# An antibody Fv against the putative HNH nuclease YajD

The target, putative HNH nuclease YajD from Bacillota: MNKKLYNYIITGDVDKFYNDRIWRKKRRYIIERDNKECQKCKRKGGYSKATCVHHKKHLKEYPLLALDDDNLESLCDTCHNEEHPEKLIKNTKEKFTTEERWE

The starting Fv, with heavy and light chains each numbered sequentially: VH: QVQLVQSGAEVKKPGASVKVSCKASGYTISLYILSWVRQAPGQGLEWMGWILQKVGLDSYNQKLQGRVTMTTDTSTSTAYMELRSLRSDDTAVYYCARGLQQLSLSKGYWGQGTLVTVSS VL: DIVMTQSPDSLAVSLGERATINCKSSQSLYKSSTGINRLTWYQQKPGQPPKLLIYWASTRASGVPDRFSGSGSGTDFTLTISSLQAEDVAVYYCQSSYTTRPTFGQGTKLEIK

The predicted pose of the binder on its target:
Amino acid sequence: MNKKLYNYIITGDVDKFYNDRIWRKKRRYIIERDNKECQKCKRKGGYSKATCVHHKKHLKEYPLLALDDDNLESLCDTCHNEEHPEKLIKNTKEKFTTEERWE
Amino acid sequence: QVQLVQSGAEVKKPGASVKVSCKASGYTISLYILSWVRQAPGQGLEWMGWILQKVGLDSYNQKLQGRVTMTTDTSTSTAYMELRSLRSDDTAVYYCARGLQQLSLSKGYWGQGTLVTVSS
Amino acid sequence: DIVMTQSPDSLAVSLGERATINCKSSQSLYKSSTGINRLTWYQQKPGQPPKLLIYWASTRASGVPDRFSGSGSGTDFTLTISSLQAEDVAVYYCQSSYTTRPTFGQGTKLEIK
């Protein structure tokens, strides 16, 4: 299972990585860990609902941290776009939820 | 600074095996794909395989699968490539390299090469 | 496996002139999810290991002179040296990283005319 995900990163099949159910389960877990809040907004003393899960160390450079809880944090769309617009396909879903993202 | 330093030249007879070492410094060897490439005299580059030890991933050139084994010793930061059942057409310079999958921006690292001569 | 075919096999170019090397792949190297063509160019001088020149089809590696540029997309790629220098005499290789099994072109030998 994990070998398949790492192969997606190695070949640049980023859409397959984010659509895999192993990633979707990890995403749900991280959103719950982060109390469904954008962690960057929280650090600034504000609040936004989390809409995605962000890799602190880029997948391209650190494929082994792809599923590492310490490398993952929940962000809102605004904060996510500030960090890595080219790394993640922008989520265009209209509501802020902790549920699996479908692209 | 990332550096890959390979073992010295070897002369082997057909049917023997060779094990080339590649000592990595400046990074944790098990966390990055390490590739092996060879080049017969006057010929082009031929990819042999790669290993990503931490997650147990590898990929091998189909023509060499069954004869080649790649391993990594994290305690010594050294990778090994063993080629078995040598033939005269295995005479080549053997390289270890990092960055052939272009996962990281702007970086490619190659060892200095190890000449393996297979002569009857 | 993806077959990489370079043309020409060799060429001779006068100092200061433009050198052009082509590489064709047996299938597209474009990854739509990232917008990246998984094509790399290497330079290899006699007695030396290959050196990374261009990755992702058009991005120069650190320390590579501006006279080297890469272009192309899909199945057709070009390496251009805008003003040939004496130190550019080498064999040039393209390489695919589209799959977990990277493959090289056969190489193009560049000489001073």
């Amino acid at each position: 299972m994990n070998k398949k995900l790492y192969n997606y990163i190695i070949t640049g099949d980023v859409d397959k990585f984010y659509n895999d159910r192993i990633w979707r389960k990890k995403r749900r877990y991280i959103i719950e860990r982060d109390n469904k809040e954008c962690q960057k907004c929280k650090r600034k003393g504000g609040y936004s609902k989390a809409t995605c899960v962000h890799h602190k160390k880029h997948l391209k450079e650190y494929p082994l941290l792809a599923l590492d809880d310490d490398n993952l944090e929940s962000l809102c769309d605004t904060c996510h776009n500030e960090e890595h617009p080219e790394k993640l396909i922008k989520n265009t879903k209209e509501k802020f939820t902790t549920e699996e993202r479908w692209e | 600074q990332v550096q890959l330093v390979q073992s010295g030249a070897e002369v082997k007879k057909p049917g023997a095996s060779v094990k080339v070492s590649c000592k990595a410094s400046g990074y944790t060897i098990s966390l990055y794909i390490l590739s092996w490439v060879r080049q017969a005299p006057g010929q082009g580059l031929e990819w042999m395989g790669w290993i990503l030890q931490k997650v147990g991933l590898d990929s091998y050139n189909q023509k060499l699968q069954g004869r080649v084994t790649m391993t990594t010793d994290t305690s010594t930061s050294t990778a090994y490539m063993e080629l078995r059942s040598l033939r005269s057409d295995d005479t080549a310079v053997y390289y270890c390299a990092r960055g052939l999958q272009q996962l990281s921006l702007s970086k490619g690292y190659w060892g200095q090469g190890t000449l393996v001569t297979v002569s009857s | 496996d993806i077959v990489m075919t370079q043309s020409p096999d060799s060429l001779a170019v006068s100092l200061g002139e433009r050198a052009t090397i082509n590489c064709k792949s047996s299938q597209s190297l474009y990854k739509s999810s990232t917008g990246i063509n998984r094509l790399t160019w290497y330079q290899q001088k006699p007695g030396q290991p290959p050196k990374l020149l261009i990755y992702w089809a058009s991005t120069r590696a650190s320390g590579v002179p501006d006279r080297f540029s890469g272009s192309g997309s899909g199945t057709d790629f070009t390496l251009t040296i805008s003003s040939l220098q004496a130190e550019d005499v080498a064999v040039y290789y393209c390489q695919s990283s589209y799959t977990t099994r990277p493959t090289f072109g056969q190489g193009t030998k560049l000489e001073i005319k």

All structures and binding outcomes described here came from computation, and none was measured.

## Heavy L52I

With heavy L52I, the design was predicted to outperform the starting Fv. The leucine in CDR-H2 had only grazed target I10, whereas isoleucine packed on target Y6. Heavy I33 also reached Y6 and heavy V55 reached target K3, although V55 lost target L64 and heavy L57 lost target N7. Moving the side-chain branch closer to the backbone probably gave a better fit around the Y6 ring. This design became the parent.

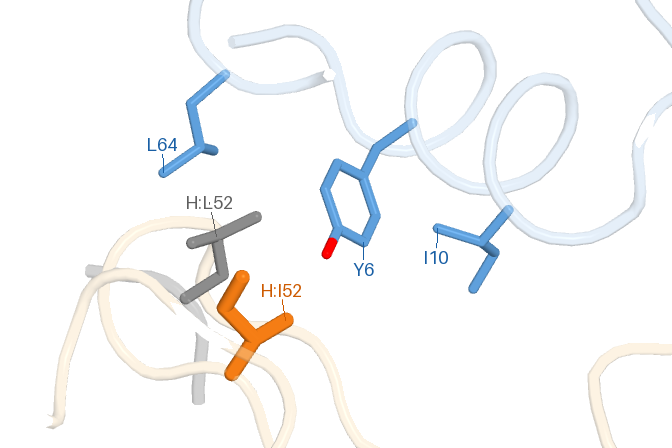
Heavy L52I near target Y6, I10 and L64, with the old side chain in gray, the new one in orange and target residues in blue. Dashes in these pictures mark polar contacts in a single prediction; the text counts only contacts that most of the models share.

## Heavy I52W + light T100Y

The predicted binding of heavy I52W + light T100Y fell far below the parent's, and no reliable pose emerged. Heavy I52 had rested on target Y6, and light T100, in CDR-L3, on target N7. Two large aromatics may have crowded this helix, but their separate effects could not be told apart.

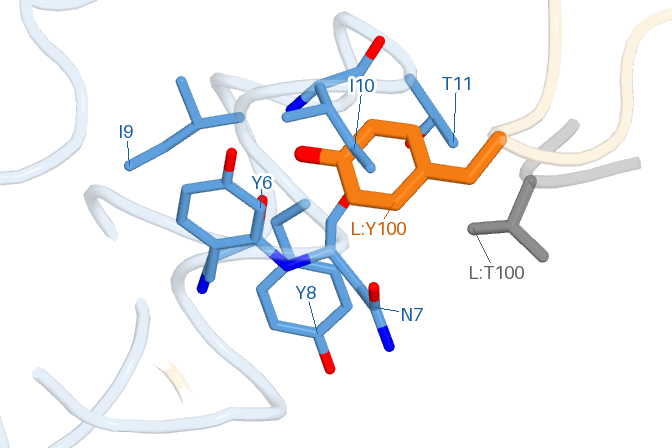
Light T100Y, laid onto the parent's pose, beside target residues Y6 through T11.

## Heavy I33G

Under heavy I33G, the modelled interaction was strongly disfavoured, and the Fv could not be placed with confidence. This CDR-H1 isoleucine had bridged target Y6 and I10, a helical turn apart. Glycine has no side chain to cover them and allows more backbone motion, either of which could explain the loss.

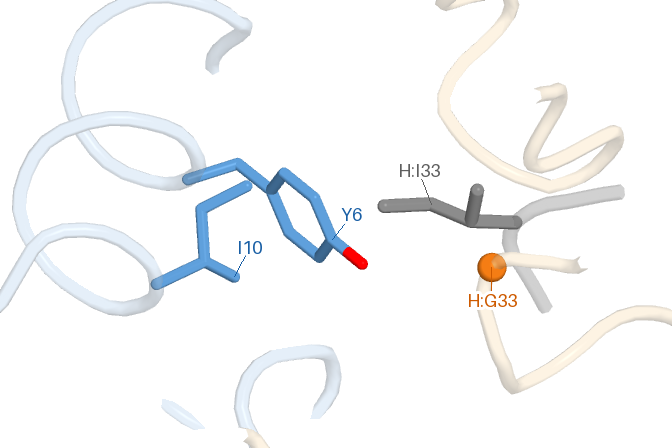
Heavy I33G with target Y6 and I10.

## Heavy V55W

With heavy V55W, predicted binding weakened sharply. The CDR-H2 valine had packed against target K3 and Y6, while the tryptophan design had no convincing pose. An indole was probably too large for the space that valine filled against the helix.

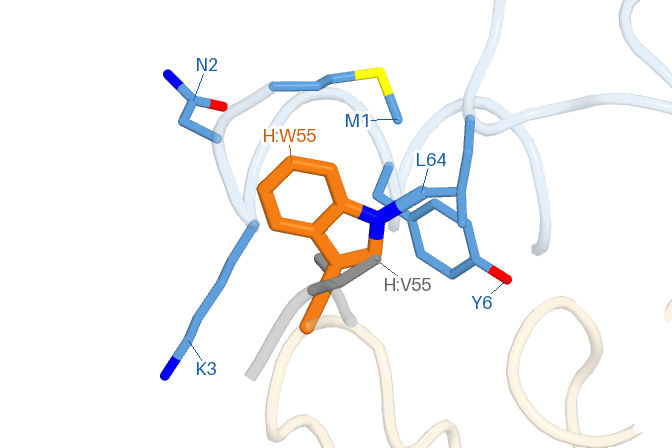
Heavy V55W near target M1, K3, Y6 and L64.

## Heavy S104N + light Y98F

With heavy S104N + light Y98F in place, the Fv appeared to match the parent in the model. Heavy S104, in CDR-H3, had packed on target E61 and hydrogen-bonded to its backbone. In a shifted pose, the asparagine only brushed target K60 and E61. Light residue 98 skimmed target T11 as either tyrosine or phenylalanine. Neither the serine's hydrogen bond nor the tyrosine hydroxyl seemed essential, though opposing effects could have cancelled. The parent was kept.

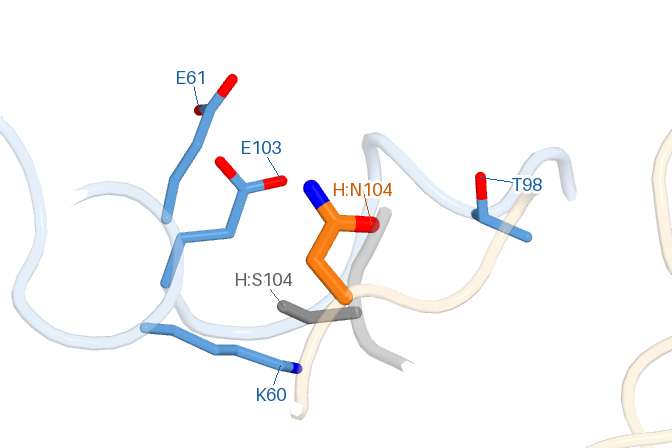
Heavy S104N near target K60 and E61, with the parent laid onto the new pose.

## Light T34K

The computed verdict on light T34K was a large loss. The CDR-L1 threonine had packed on target V14, and with lysine there was no trustworthy pose. A long, charged side chain was probably a poor substitute for a compact one against that nonpolar surface.

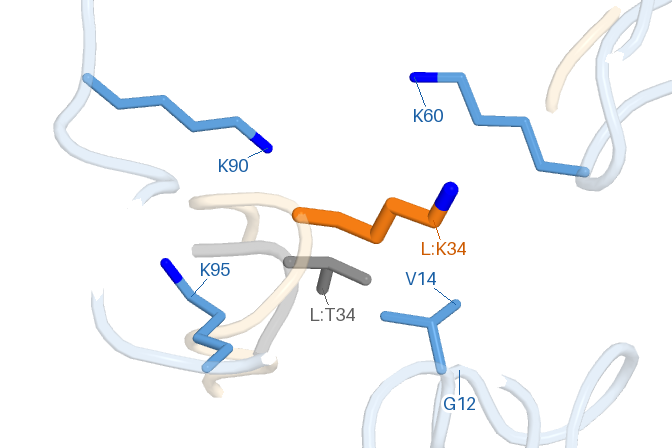
Light T34K, laid onto the parent's pose, near target G12, V14 and K60.

## Heavy Q102P + light G35N

Heavy Q102P + light G35N was predicted to overtake the parent. Heavy Q102, in CDR-H3, had made only glancing contact with target Y6 and P63. The pose shifted, and both the new proline and neighbouring heavy L103 packed on target I10. Light residue 35, in CDR-L1, made no consistent contact before or after. Proline may have stiffened its loop while offering I10 a nonpolar ring, but the credit could not be divided. Both mutations were carried forward.

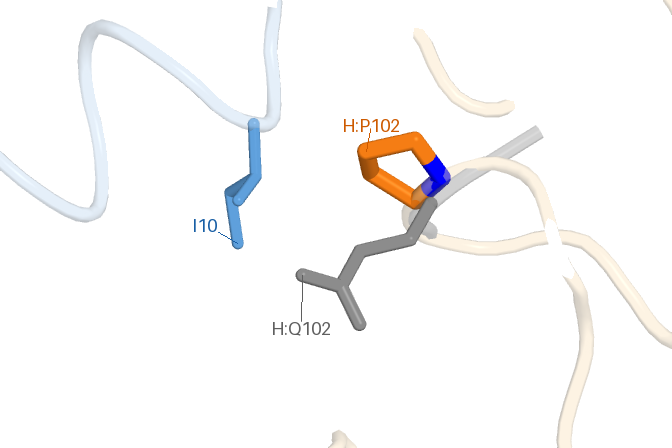
Heavy Q102P beside target I10, with the parent laid onto the new pose.

## Light P102L

The modelled binding of light P102L surpassed the parent's. Neither proline nor leucine at this CDR-L3 position kept any contact with the target, so the effect was presumably indirect. As the pose shifted, heavy L103 and S104 gained packing on target K60, and light S33 hydrogen-bonded to the backbone of target V14, while heavy P102 left target I10. Replacing the proline may have let the loops settle differently. This design became the parent.

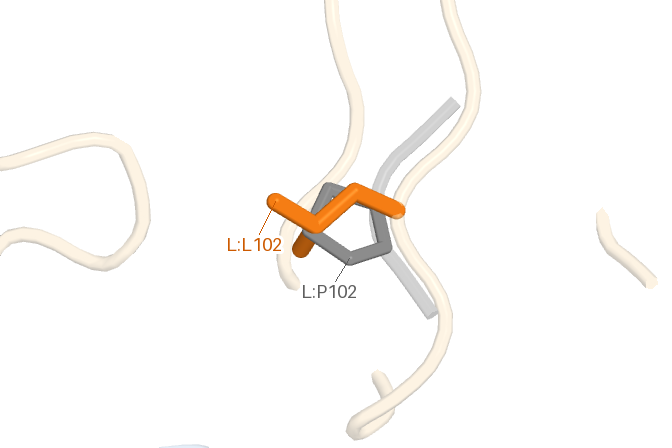
Light P102L, with the parent laid onto the new pose and no target residue close enough to be drawn.

## Heavy I52L + light N35G

Under heavy I52L + light N35G, which restored two starting residues, the predicted interaction was disfavoured. In a shifted pose, heavy residue 52 gave up target Y6 and again only grazed I10. Heavy I33 lost Y6, V55 lost target K3 and S104 lost target K60, although heavy L57 regained target N7. Light residue 35 still had no lasting contact. This largely reversed the changes seen with heavy L52I, supporting isoleucine there without excluding a role for light N35.

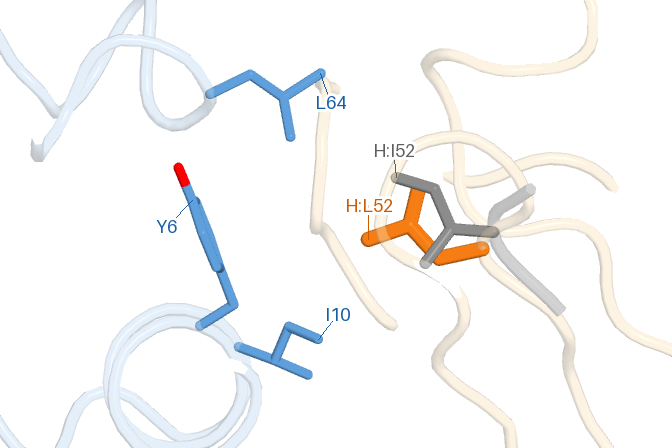
Heavy I52L near target Y6, I10 and L64.

## Heavy G56R + light Y98N

With heavy G56R + light Y98N, computed binding dropped steeply and no dependable pose remained. The backbone of heavy G56, in CDR-H2, had hydrogen-bonded to target K3. Arginine could have distorted that loop and brought a positive charge beside the lysine. Light Y98 had scarcely reached target T11, but its ring may have supported CDR-L3, so either mutation could have been responsible.

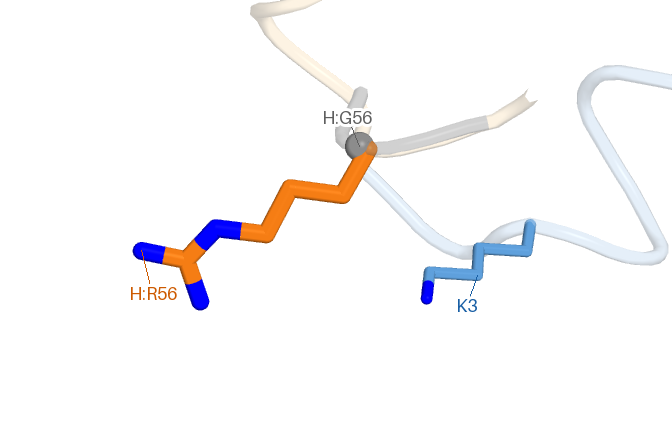
Heavy G56R, laid onto the parent's pose, beside target K3.

## Light K31Y

With light K31Y in place, the Fv was predicted to fall far short of the parent, and its placement became uncertain. This CDR-L1 lysine had formed a salt bridge with target D13, hydrogen-bonded to the backbone of target T11, and packed on G12 and D13. Tyrosine lacks the charge and flexibility that probably let lysine make these interactions together.

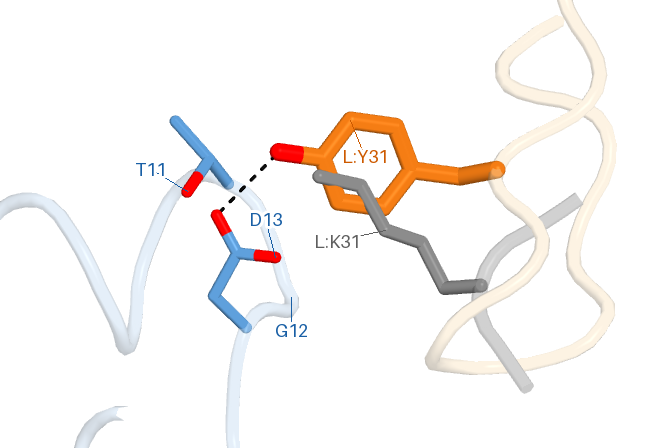
Light K31Y with target T11, G12 and D13.

## Heavy L31K

The prediction for heavy L31K was essentially no change. The CDR-H1 leucine had packed on target L64. In a shifted pose, lysine instead packed on target E103, formed a salt bridge with it, and made a backbone-to-backbone hydrogen bond with target W102. Heavy I52 and K54 gained W102 and heavy V55 gained L64, but heavy I33 and I52 lost target Y6 and V55 lost target K3. The new hold on the C-terminus apparently just offset what was surrendered, and the parent stayed.

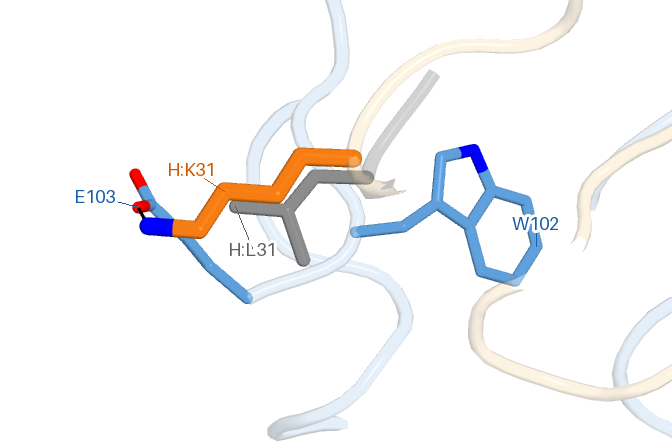
Heavy L31K with target W102 and E103, with the parent laid onto the new pose.

## Heavy L31V

Heavy L31V was predicted to bind less well than the parent. Valine still packed on target L64, but heavy I33 lost target Y6, and heavy L103 and S104 lost target K60, which light W56 contacted instead. The shorter side chain may have reached L64 at the expense of packing elsewhere, without the compensating contacts that lysine had found.

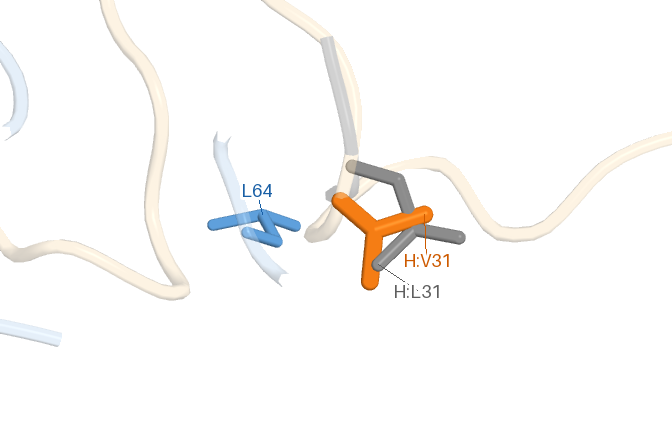
Heavy L31V against target L64.

## Light T99I

The computed binding of light T99I lagged far behind the parent's, with no credible pose. This CDR-L3 threonine had made only marginal contact with target T11, so the contacts did not explain a loss this large. Its hydroxyl or smaller size may have mattered to the loop's shape.

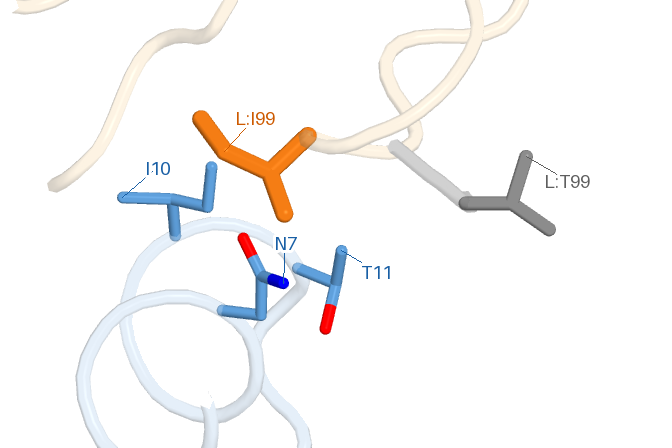
Light T99I, laid onto the parent's pose, near target N7, I10 and T11.

## Heavy L57M + light Y98D

Under heavy L57M + light Y98D, the predicted interaction was heavily disfavoured and no pose could be trusted. Heavy L57, in CDR-H2, had packed on target K3 and Y6, which flexible methionine might cover less well. Light Y98 had lain at the edge of target T11. Both designs that removed its ring fared badly, whereas the phenylalanine design held level. That hinted at a need for an aromatic, although each carried a second mutation.

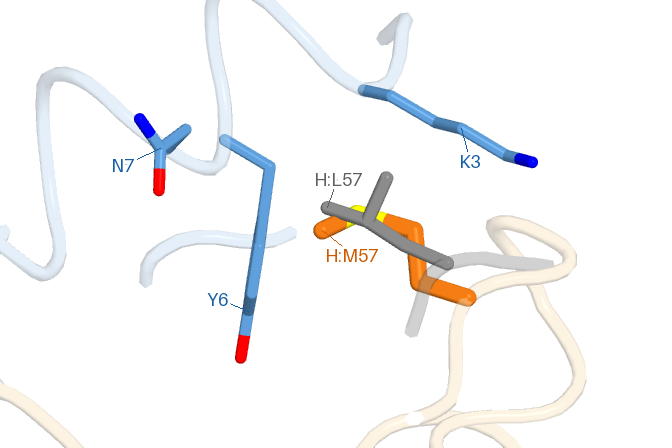
Heavy L57M with target K3, Y6 and N7.

## Heavy L103Y

With heavy L103Y, modelled binding declined severely. The CDR-H3 leucine had sat among target I9, I10, K60 and P63. Tyrosine kept the other contacts but lost I10. Its flat, longer ring and polar tip probably suited this largely nonpolar site less well than a branched aliphatic side chain.

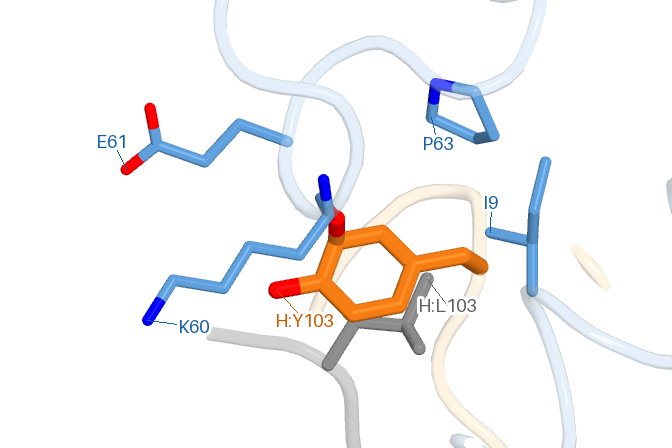
Heavy L103Y near target I9, K60, E61 and P63, with the parent laid onto the new pose.

## Light R38E

With light R38E in place, the Fv was expected to bind far more weakly than the parent. The CDR-L1 arginine had hydrogen-bonded to the backbone of target I10 and packed on T11. Glutamate lost both contacts and formed a salt bridge with target K60, while heavy S104 lost its packing on that lysine. A carboxylate cannot donate a hydrogen bond to a backbone carbonyl, and the new ion pair was apparently poor compensation.

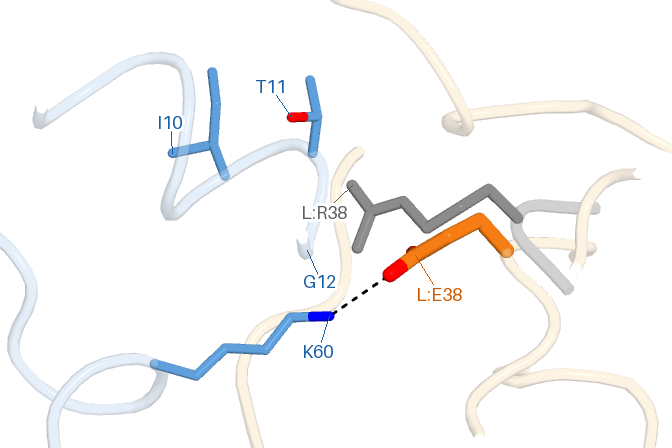
Light R38E with target I10, T11, G12 and K60.

## The final design and what YajD asks of a binder

The best design combined heavy L52I + Q102P with light G35N + P102L. It was predicted to bind far better than the starting Fv, with moderate confidence in the modelled interface.

Its sequence: VH: QVQLVQSGAEVKKPGASVKVSCKASGYTISLYILSWVRQAPGQGLEWMGWIIQKVGLDSYNQKLQGRVTMTTDTSTSTAYMELRSLRSDDTAVYYCARGLQPLSLSKGYWGQGTLVTVSS VL: DIVMTQSPDSLAVSLGERATINCKSSQSLYKSSTNINRLTWYQQKPGQPPKLLIYWASTRASGVPDRFSGSGSGTDFTLTISSLQAEDVAVYYCQSSYTTRLTFGQGTKLEIK

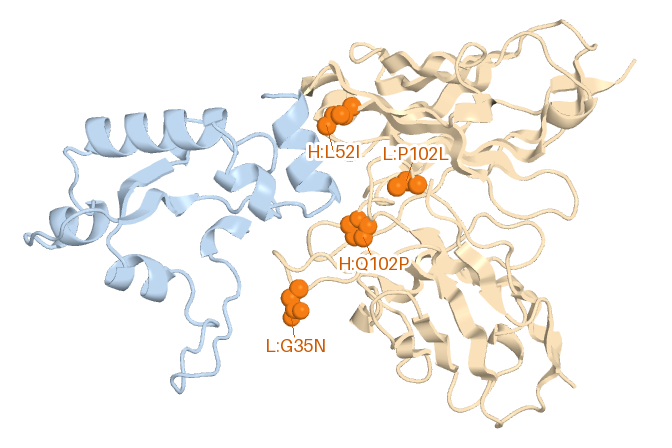
The final complex, with the target in pale blue, the Fv in pale orange and the side chains that differ from the start as orange spheres.

The predictions favoured closely fitted nonpolar packing on the target helix bearing K3, Y6 and I10. Heavy I33, I52, V55 and L57 gathered around Y6, heavy W50 lay on I10, and the heavy G56 backbone bonded to K3. Heavy L103 linked that helix to target K60 and P63, and leucine suited the position far better than tyrosine. At heavy 31, leucine against target L64 did better than valine, while lysine offered a comparable alternative through target E103.

From the end of that helix to target D15, the models favoured hydrogen-bond donors and positive charge: light R38 for the I10 backbone and light K31 for the T11 backbone and D13. Beside them, small light S33 bonded to target G12, V14 and D15, and compact light T34 packed on V14. Residues with little or no contact also counted, with leucine preferred to proline at light 102 and threonine to isoleucine at light 99.

The predictions argued against bulky aromatics at the snug aliphatic sites, stripping the side chain from heavy I33, lysine against target V14, and removing or reversing the positive charges at light 31 and 38. Neither new salt bridge improved predicted binding, probably because each displaced contacts the Fv already had.